# Side chains at a nanobody interface with a sulfur carrier protein

The surface covered by this nanobody combines strands, adjoining loops and a few helical residues, mixing hydrophobic side chains with charged ones. It belongs to the molybdopterin synthase sulfur carrier subunit from the Terrabacteria group. Every structure here, and every gain, loss or neutral effect, is a computational estimate rather than a measurement.

Target sequence: MATIRIPTPMRRYTNGERLITVTAGTLAAAIADLDRRFPGVRERLLDGEGQLHRFVSVFVGEEDVRLLQGLETPVDEQTEISIIPAMAGGGH

Starting nanobody: QVQLVESGGGLVQAGGSLRLSCTASGYTGPFHIMAWYRQAPGKERELVAAITVHGLAEYADSVKGRFTISRDNTKNTVSLQMDSLKPEDTAVYYCNAQIISVKEIVATHFWGQGTQVTVSS

Modelled complex:
């Protein structure tokens, strides 16, 4: 079981939960498990082509998955996944 | 403290080119993301391009193929090469830099004061 840390702006989609335990394997499998438990969360993380939104950063431990294997990055029972939405369209 | 200073703006004819530059000071590590935003009169500020510390770039659809973002981590600079400029590109262009805290799961934004780009027909 891996752990996903949910940032404050996304907690409305996880029923207020900060930490979600998900299936180990790959980041893709972890996101699928998260969406199965909280339908709609996948669309907050992935675009229509199945890739991470350009302004969502996902870290496995301290490493940005875009510098690893992206959605195929291995995750195991010791893995902490952090979701960090970068601000897009700022300037309000 | 962190300061971002833009340069390279000005007046240019349609079809011309400009290169914007932004230099950051007051932070010794690389920023996680550096970006250019723009705001035309009466419009909301919009993202133009962003680039990660490792060179992954993203562009607004309206500028793809015409603009190129790049960064130099040794000088802590980000640049925007703007080719095939159109009057619609007229705006104040703002440099943006972000520091991500994985521990806090938050991004902190820093903004420059902006540089005017005016494209005449």

Numbering runs sequentially along each chain, not by an antibody scheme. Swapped positions are always the binder's, and the residues they touch are the target's. Each candidate is compared with the parent sequence, the best design so far.

## H to Q at position 54, A to P at position 107

In CDR2, H54 rests on the target's L67, while A107 in CDR3 grazes I84. The pair is predicted to be strongly affinity-reducing and is discarded. No reliable pose emerges, but losing the ring or constraining the backbone with proline could be responsible.

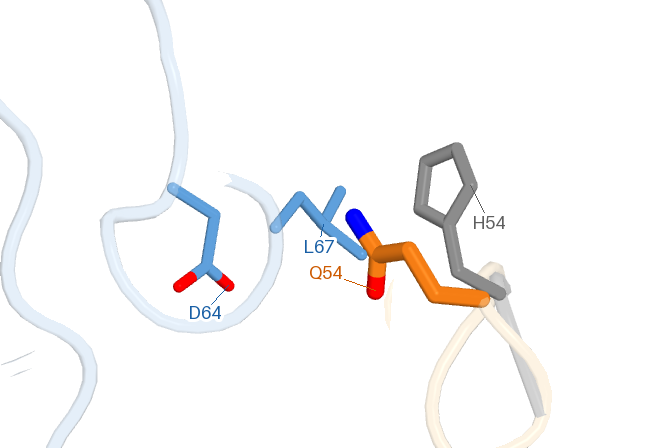
H to Q at position 54 near target D64 and L67, overlaid on the earlier pose, with old side chains gray, new ones orange and target residues blue. Throughout, dashed lines are the polar contacts of just the one model drawn; only those that persist from model to model count as bonds in the text.

## H to E at position 32, I to N at 100, K to M at 103

H32 in CDR1 brushes F59 and D64. In CDR3, I100 lies against F59 and I84, and K103 makes a backbone hydrogen bond to R5. These swaps are expected to leave a much weaker binder. Its placement is uncertain, though polar asparagine seems ill suited to two hydrophobic partners.

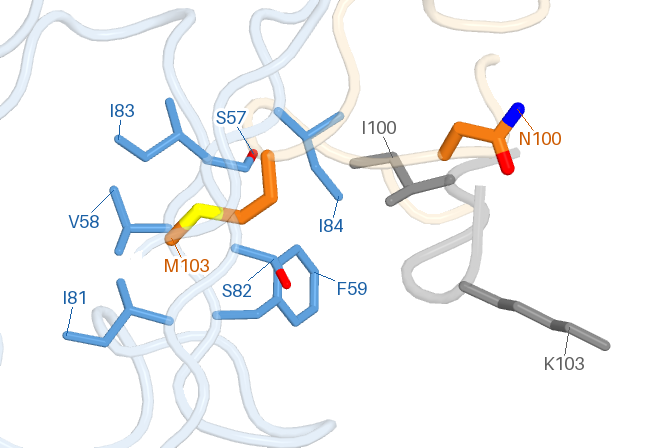
K to M at position 103 and I to N at 100, overlaid on the earlier pose near target F59 and I84.

## I to V at position 105, V to F at 106

I105 in CDR3 nestles against R5, P7 and I84, and V106 skims I84. The modelled grip loosens, with no dependable pose. Valine may be too short to span those partners, or phenylalanine too bulky beside it.

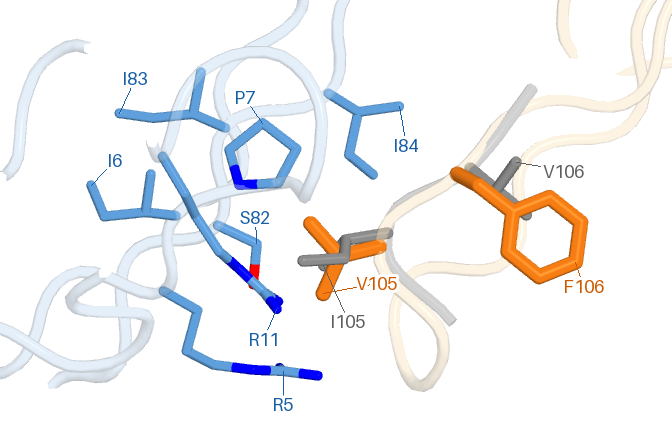
I to V at position 105 and V to F at 106, near target R5, P7 and I84.

## Y to Q at position 59, I to S at 105, V to T at 106

The binder's Y59 has no lasting contact, while I105 and V106 meet around the target's I84. This variant shows a predicted loss in affinity. Its pose is unresolved, but two new hydroxyls plausibly fit poorly where hydrocarbon sat.

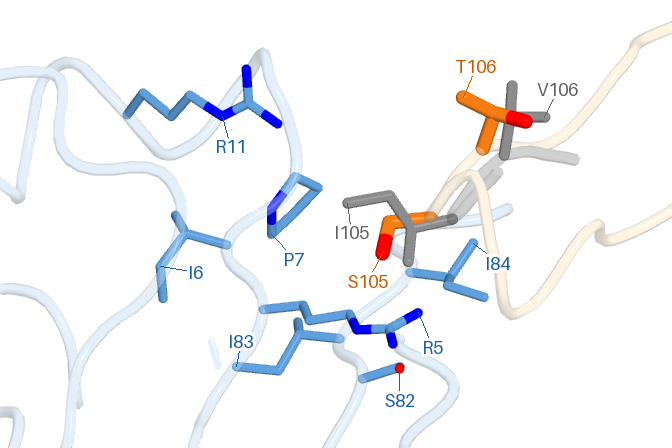
I to S at position 105 and V to T at 106, near target P7 and I84.

## L to I at position 56, I to G at 100

L56 in CDR2 leans on R66, and I100 covers F59 and I84. The pair is predicted to disfavor complex formation strongly. No trustworthy pose results, though glycine would presumably uncover that hydrophobic patch and make the loop more flexible.

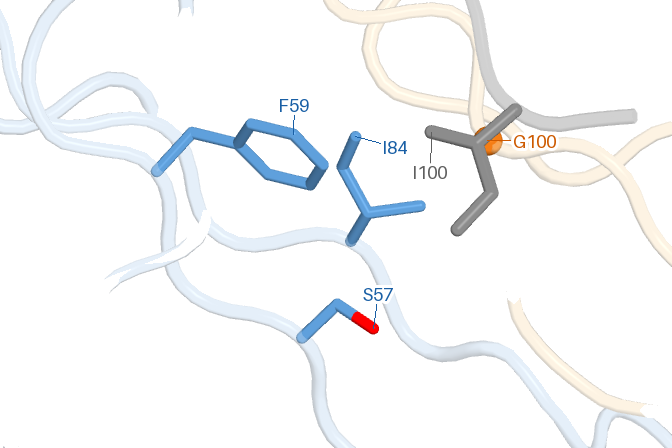
I to G at position 100, near target S57, F59 and I84.

## E to R at position 58, V to L at 102

E58 in CDR2 forms a salt bridge with R54. V102 in CDR3 touches F59 and hydrogen-bonds to R5 through its backbone. The swaps yield a far looser binder in the model, without a credible pose. Leucine may crowd its site, but the swaps cannot be separated.

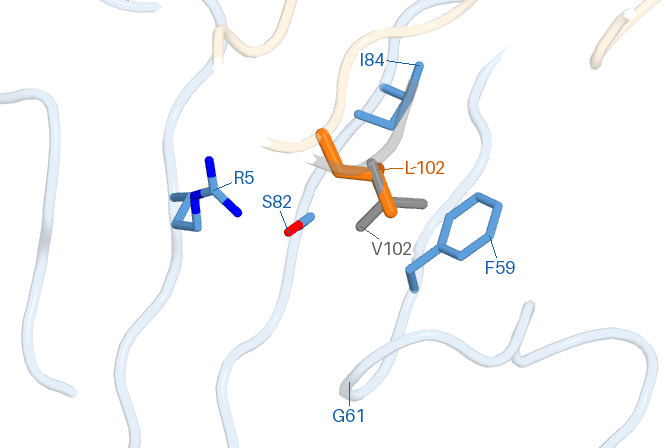
V to L at position 102, near target R5 and F59.

## I to L at position 33, L to N at 56, V to T at 102

I33 in CDR1 contacts A86, L56 meets R66, and V102 sits by R5 and F59. The prediction is sharply affinity-reducing, and the pose is undetermined. Two hydrophobic contact residues turn polar, which may cost packing.

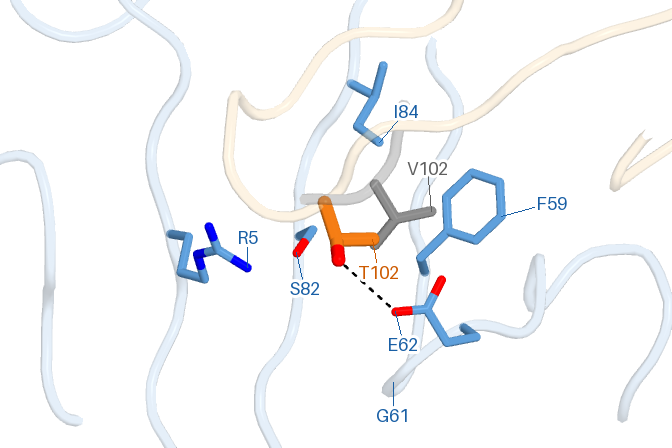
V to T at position 102, near target R5 and F59.

## I to L at position 100, V to S at 102

I100 and V102 share the target's F59, with I100 also on I84 and V102 bonded to R5. Swapping both is expected to leave a weaker binder. L100 additionally reaches A86, and S102 adds a backbone hydrogen bond to S82, but the binder's I105 loses I84. The extra contacts apparently fail to compensate for altered hydrophobic packing.

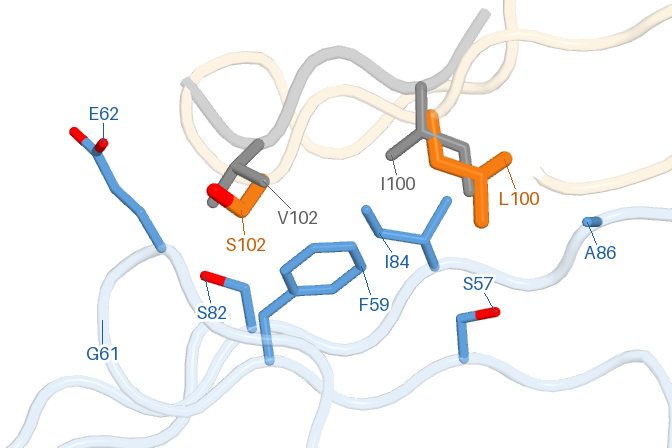
V to S at position 102 and I to L at 100, near target F59, S82, I84 and A86.

## E to K at position 58, S to T at 101

E58 pairs with the target's R54, and S101 in CDR3 grazes I84. The predicted grip neither tightens nor loosens appreciably, so the parent sequence stays. K58 lies against F55, and T101 has no persistent contact. Even charge reversal is tolerated here, suggesting that the salt bridge is dispensable.

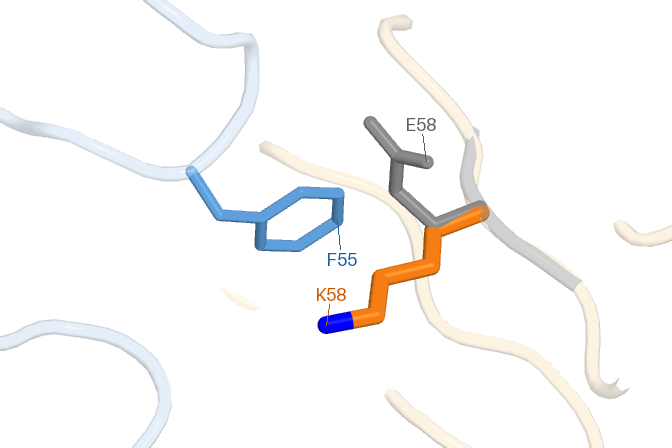
E to K at position 58 near target F55, with the old binder overlaid on the new pose.

## H to M at position 32, H to W at 54, V to Y at 102

H32 skims F59 and D64, H54 contacts L67, and V102 adjoins R5 and F59. The variant shows a large computed loss in affinity. Without a reliable pose, crowding by the two large aromatics is only a guess.

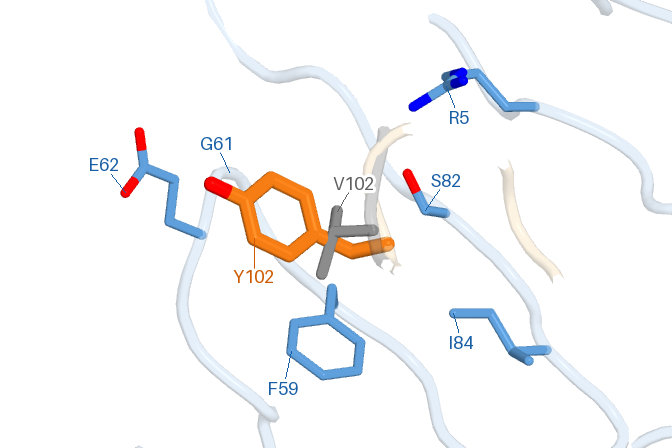
V to Y at position 102, near target R5 and F59.

## H to A at position 32, V to L at 106

Both residues make only glancing contacts, H32 with F59 and D64, and V106 with I84. The pair is predicted to leave complex formation essentially unaffected and is not kept. A32 loses steady contact and L106 still grazes I84, so neither original side chain seems to contribute much.

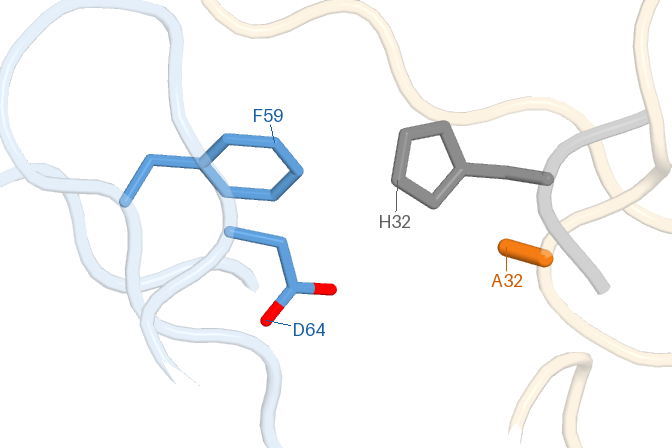
H to A at position 32, near target F59 and D64.

## L to Q at position 56, V to M at 102, K to Q at 103

L56 rests on R66 and V102 on F59, while the backbones of V102 and K103 bond to R5. These swaps yield a much looser predicted binder whose placement is unclear. Methionine might disturb the backbone pairing, although either glutamine could also matter.

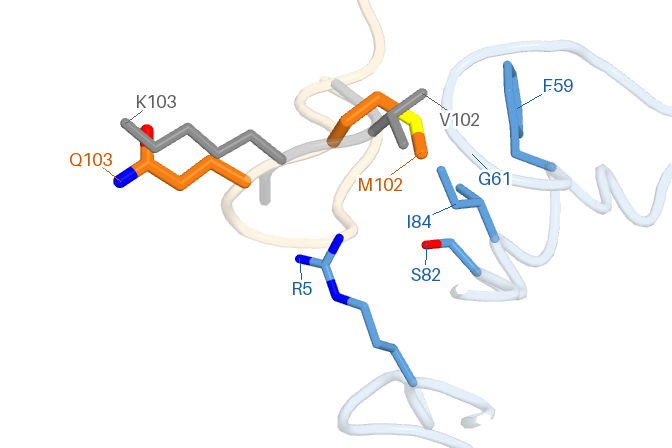
V to M at position 102 and K to Q at 103, near target R5 and F59.

## L to V at position 56, A to S at 107

L56 contacts R66, and A107 just reaches I84. The pair is modelled as affinity-reducing, so the starting design remains the parent sequence. V56 loses steady contact, while S107 only brushes I84, P85 and A86. Valine is probably too short to reach R66.

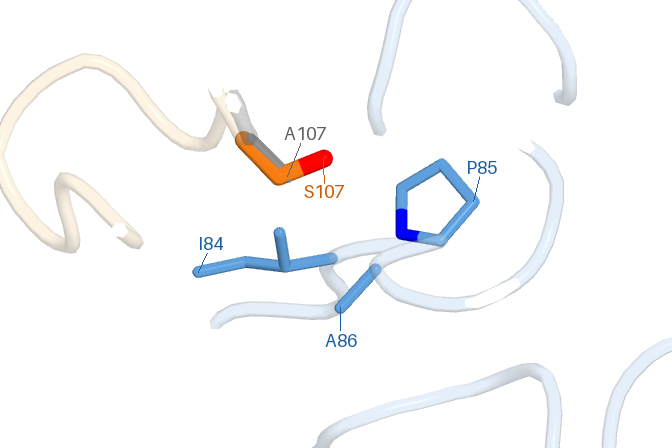
A to S at position 107, near target I84, P85 and A86.

## H to Y at position 32, E to G at 58, I to L at 105

H32 grazes F59 and D64, E58 pairs with R54, and I105 touches R5, P7 and I84. The swaps are expected to leave a stronger binder, which becomes the parent sequence.

Y32 hydrogen-bonds to S57 and D64 and packs against S57 and A86. G58 gives up the salt bridge. L105 trades I84 for S82, while the binder's V102 picks up I84. Tyrosine's reach and hydroxyl offer a plausible explanation, but no swap is isolated.

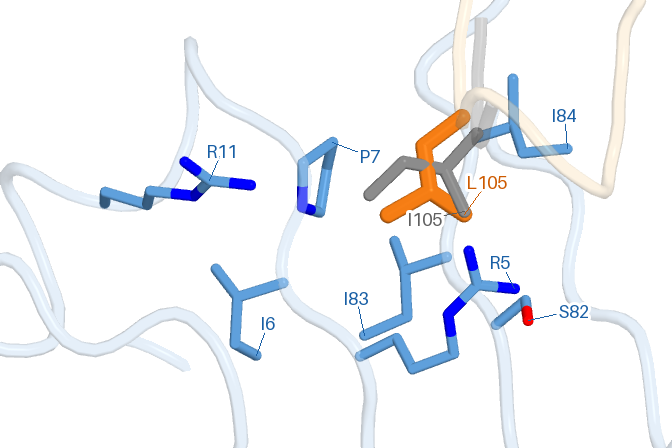
I to L at position 105, near target R5, P7, S82 and I84.

## I to V at position 33, A to I at 57

In the current parent sequence, I33 touches F55, A86 and M87, and A57 in CDR2 makes a backbone hydrogen bond to R54. The modelled grip tightens, and both swaps carry forward. V33 retains only M87, and I57 keeps the backbone bond, so the contacts do not explain the gain.

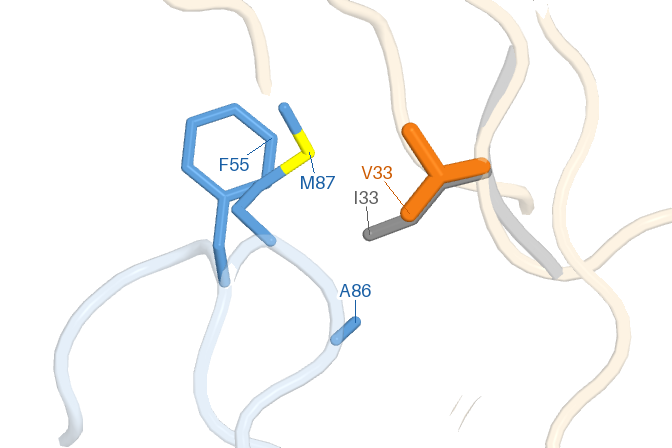
I to V at position 33, near target F55, A86 and M87.

## L to Y at position 56, V to R at 102, L to I at 105

L56 lies on R54 and R66. V102 bonds to R5 and covers F59 and I84, and L105 meets R5, P7 and S82. This variant shows a steep predicted loss in affinity and is dropped.

Y56 keeps both partners, and I105 exchanges S82 for I6 and I84. R102 gains a salt bridge with E62 but loses I84. The new ion pair may not repay the cost of placing a long, charged side chain against F59.

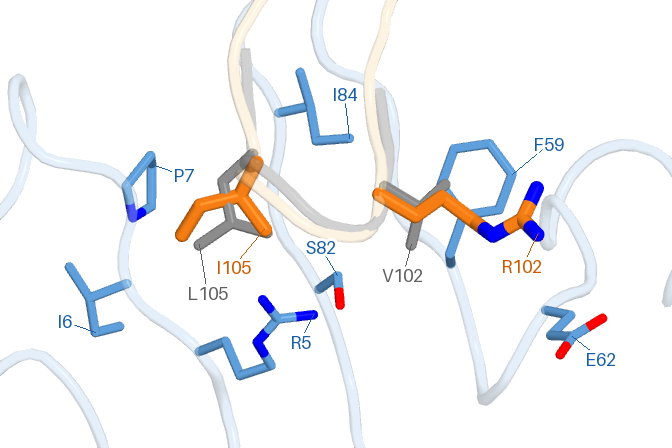
L to I at position 105 and V to R at 102, near target P7, F59, E62 and I84.

## Y to F at position 32, T to G at 52

Y32 packs against and hydrogen-bonds to the target's S57, while T52 in CDR2 touches F55. The pair is predicted to disfavor complex formation heavily.

The pose shifts, leaving F32 on F59 and G52 barely reaching L67. The binder's A50 loses M87, and its H54 loses R66 and a hydrogen bond to D64. Removing the hydroxyl and the threonine side chain together seems to unseat the interface.

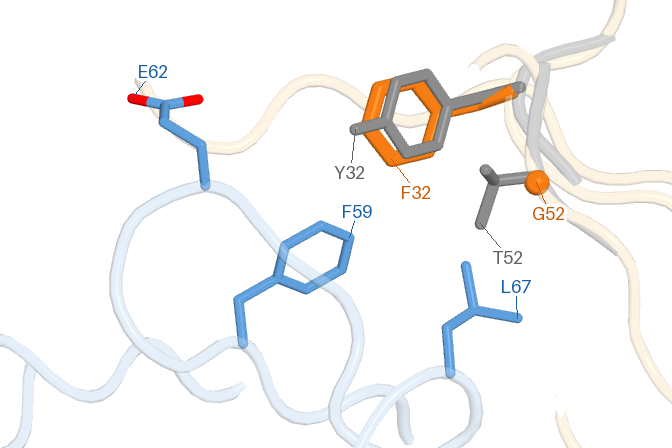
Y to F at position 32 and T to G at 52 near target F59 and L67, with the old binder overlaid on the new pose.

## Y to S at position 32, A to P at 50, A to G at 107

Y32 engages S57, A50 in CDR2 contacts F55 and M87, and A107 skims I84, P85 and A86. The swaps yield a looser predicted binder and are set aside. P50 keeps both partners and the binder's Q98 settles against A86, but S32 and G107 have no steady contact. Serine probably cannot match tyrosine's reach.

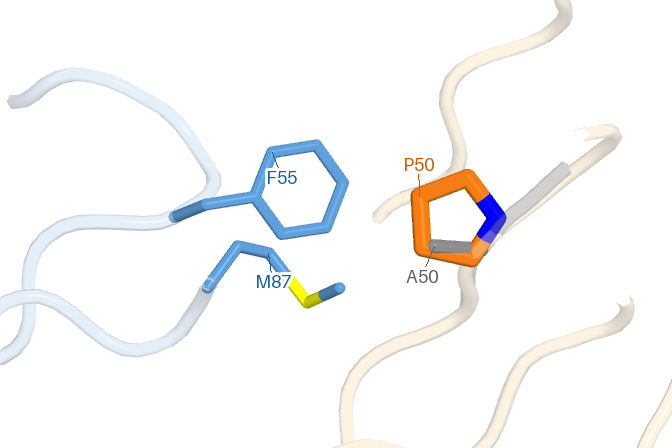
A to P at position 50, near target F55 and M87.

## Q to V at position 98, S to T at 101, K to R at 103

In CDR3, Q98 brushes A86 and M87, S101 grazes I84, and K103 bonds to R5 through its backbone. The combination is predicted to be affinity-enhancing and is kept.

V98 and T101 remain marginal, while R103 retains the backbone bond and adds a salt bridge with E62. The binder's Y37 gains packing and a hydrogen bond to the backbone of A88, and L105 reaches I6. Meanwhile Y32 loses its bond to S57, V33 loses M87, and V102 loses I84. The salt bridge may help, though the credit is shared.

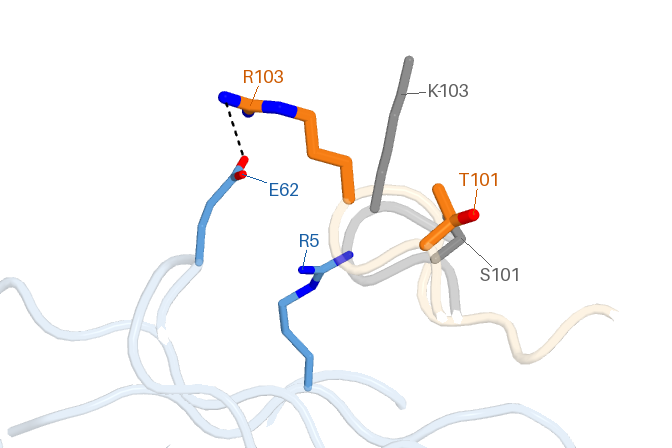
K to R at position 103 and S to T at 101, near target R5 and E62.

## The resulting design

This last candidate is the best overall, with a confidently modelled interface and a predicted affinity far above that of the starting design. It carries the binder swaps to Y32, V33, I57, G58, V98, T101, R103 and L105.

Final nanobody: QVQLVESGGGLVQAGGSLRLSCTASGYTGPFYVMAWYRQAPGKERELVAAITVHGLIGYADSVKGRFTISRDNTKNTVSLQMDSLKPEDTAVYYCNAVIITVRELVATHFWGQGTQVTVSS

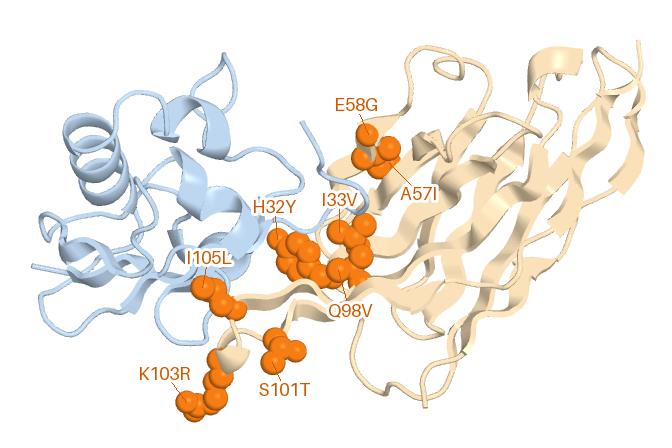
The whole final complex, with the target pale blue, the binder pale orange and side chains that differ from the start as orange spheres.

## What this target wants from a binder

The predictions favor branched hydrophobic side chains in CDR3: I100 over the target's F59 and I84, V102 on F59, and L105 across R5, I6, P7, S82 and I84. Binder positions 102 and 103 supply backbone hydrogen bonds to R5, and arginine at 103 also reaches E62.

Elsewhere, they favor Y32 against the target's S57 and A86, A50 and T52 on F55, H54 by D64, R66 and L67, and L56 on R54 and R66. Framework residues L47, Y37 and W111, along with H109 in CDR3, cover the target's M87 and A88. Binder position 58 needs no acid.

The predictions discourage replacing H54, L56, I100 or V102, since every candidate that does so fares worse, and likewise shrinking Y32 or the side chain at 105. Because swaps always come in groups, these are patterns rather than isolated effects. They also warn against trading hydrophobic packing for an extra hydrogen bond or salt bridge.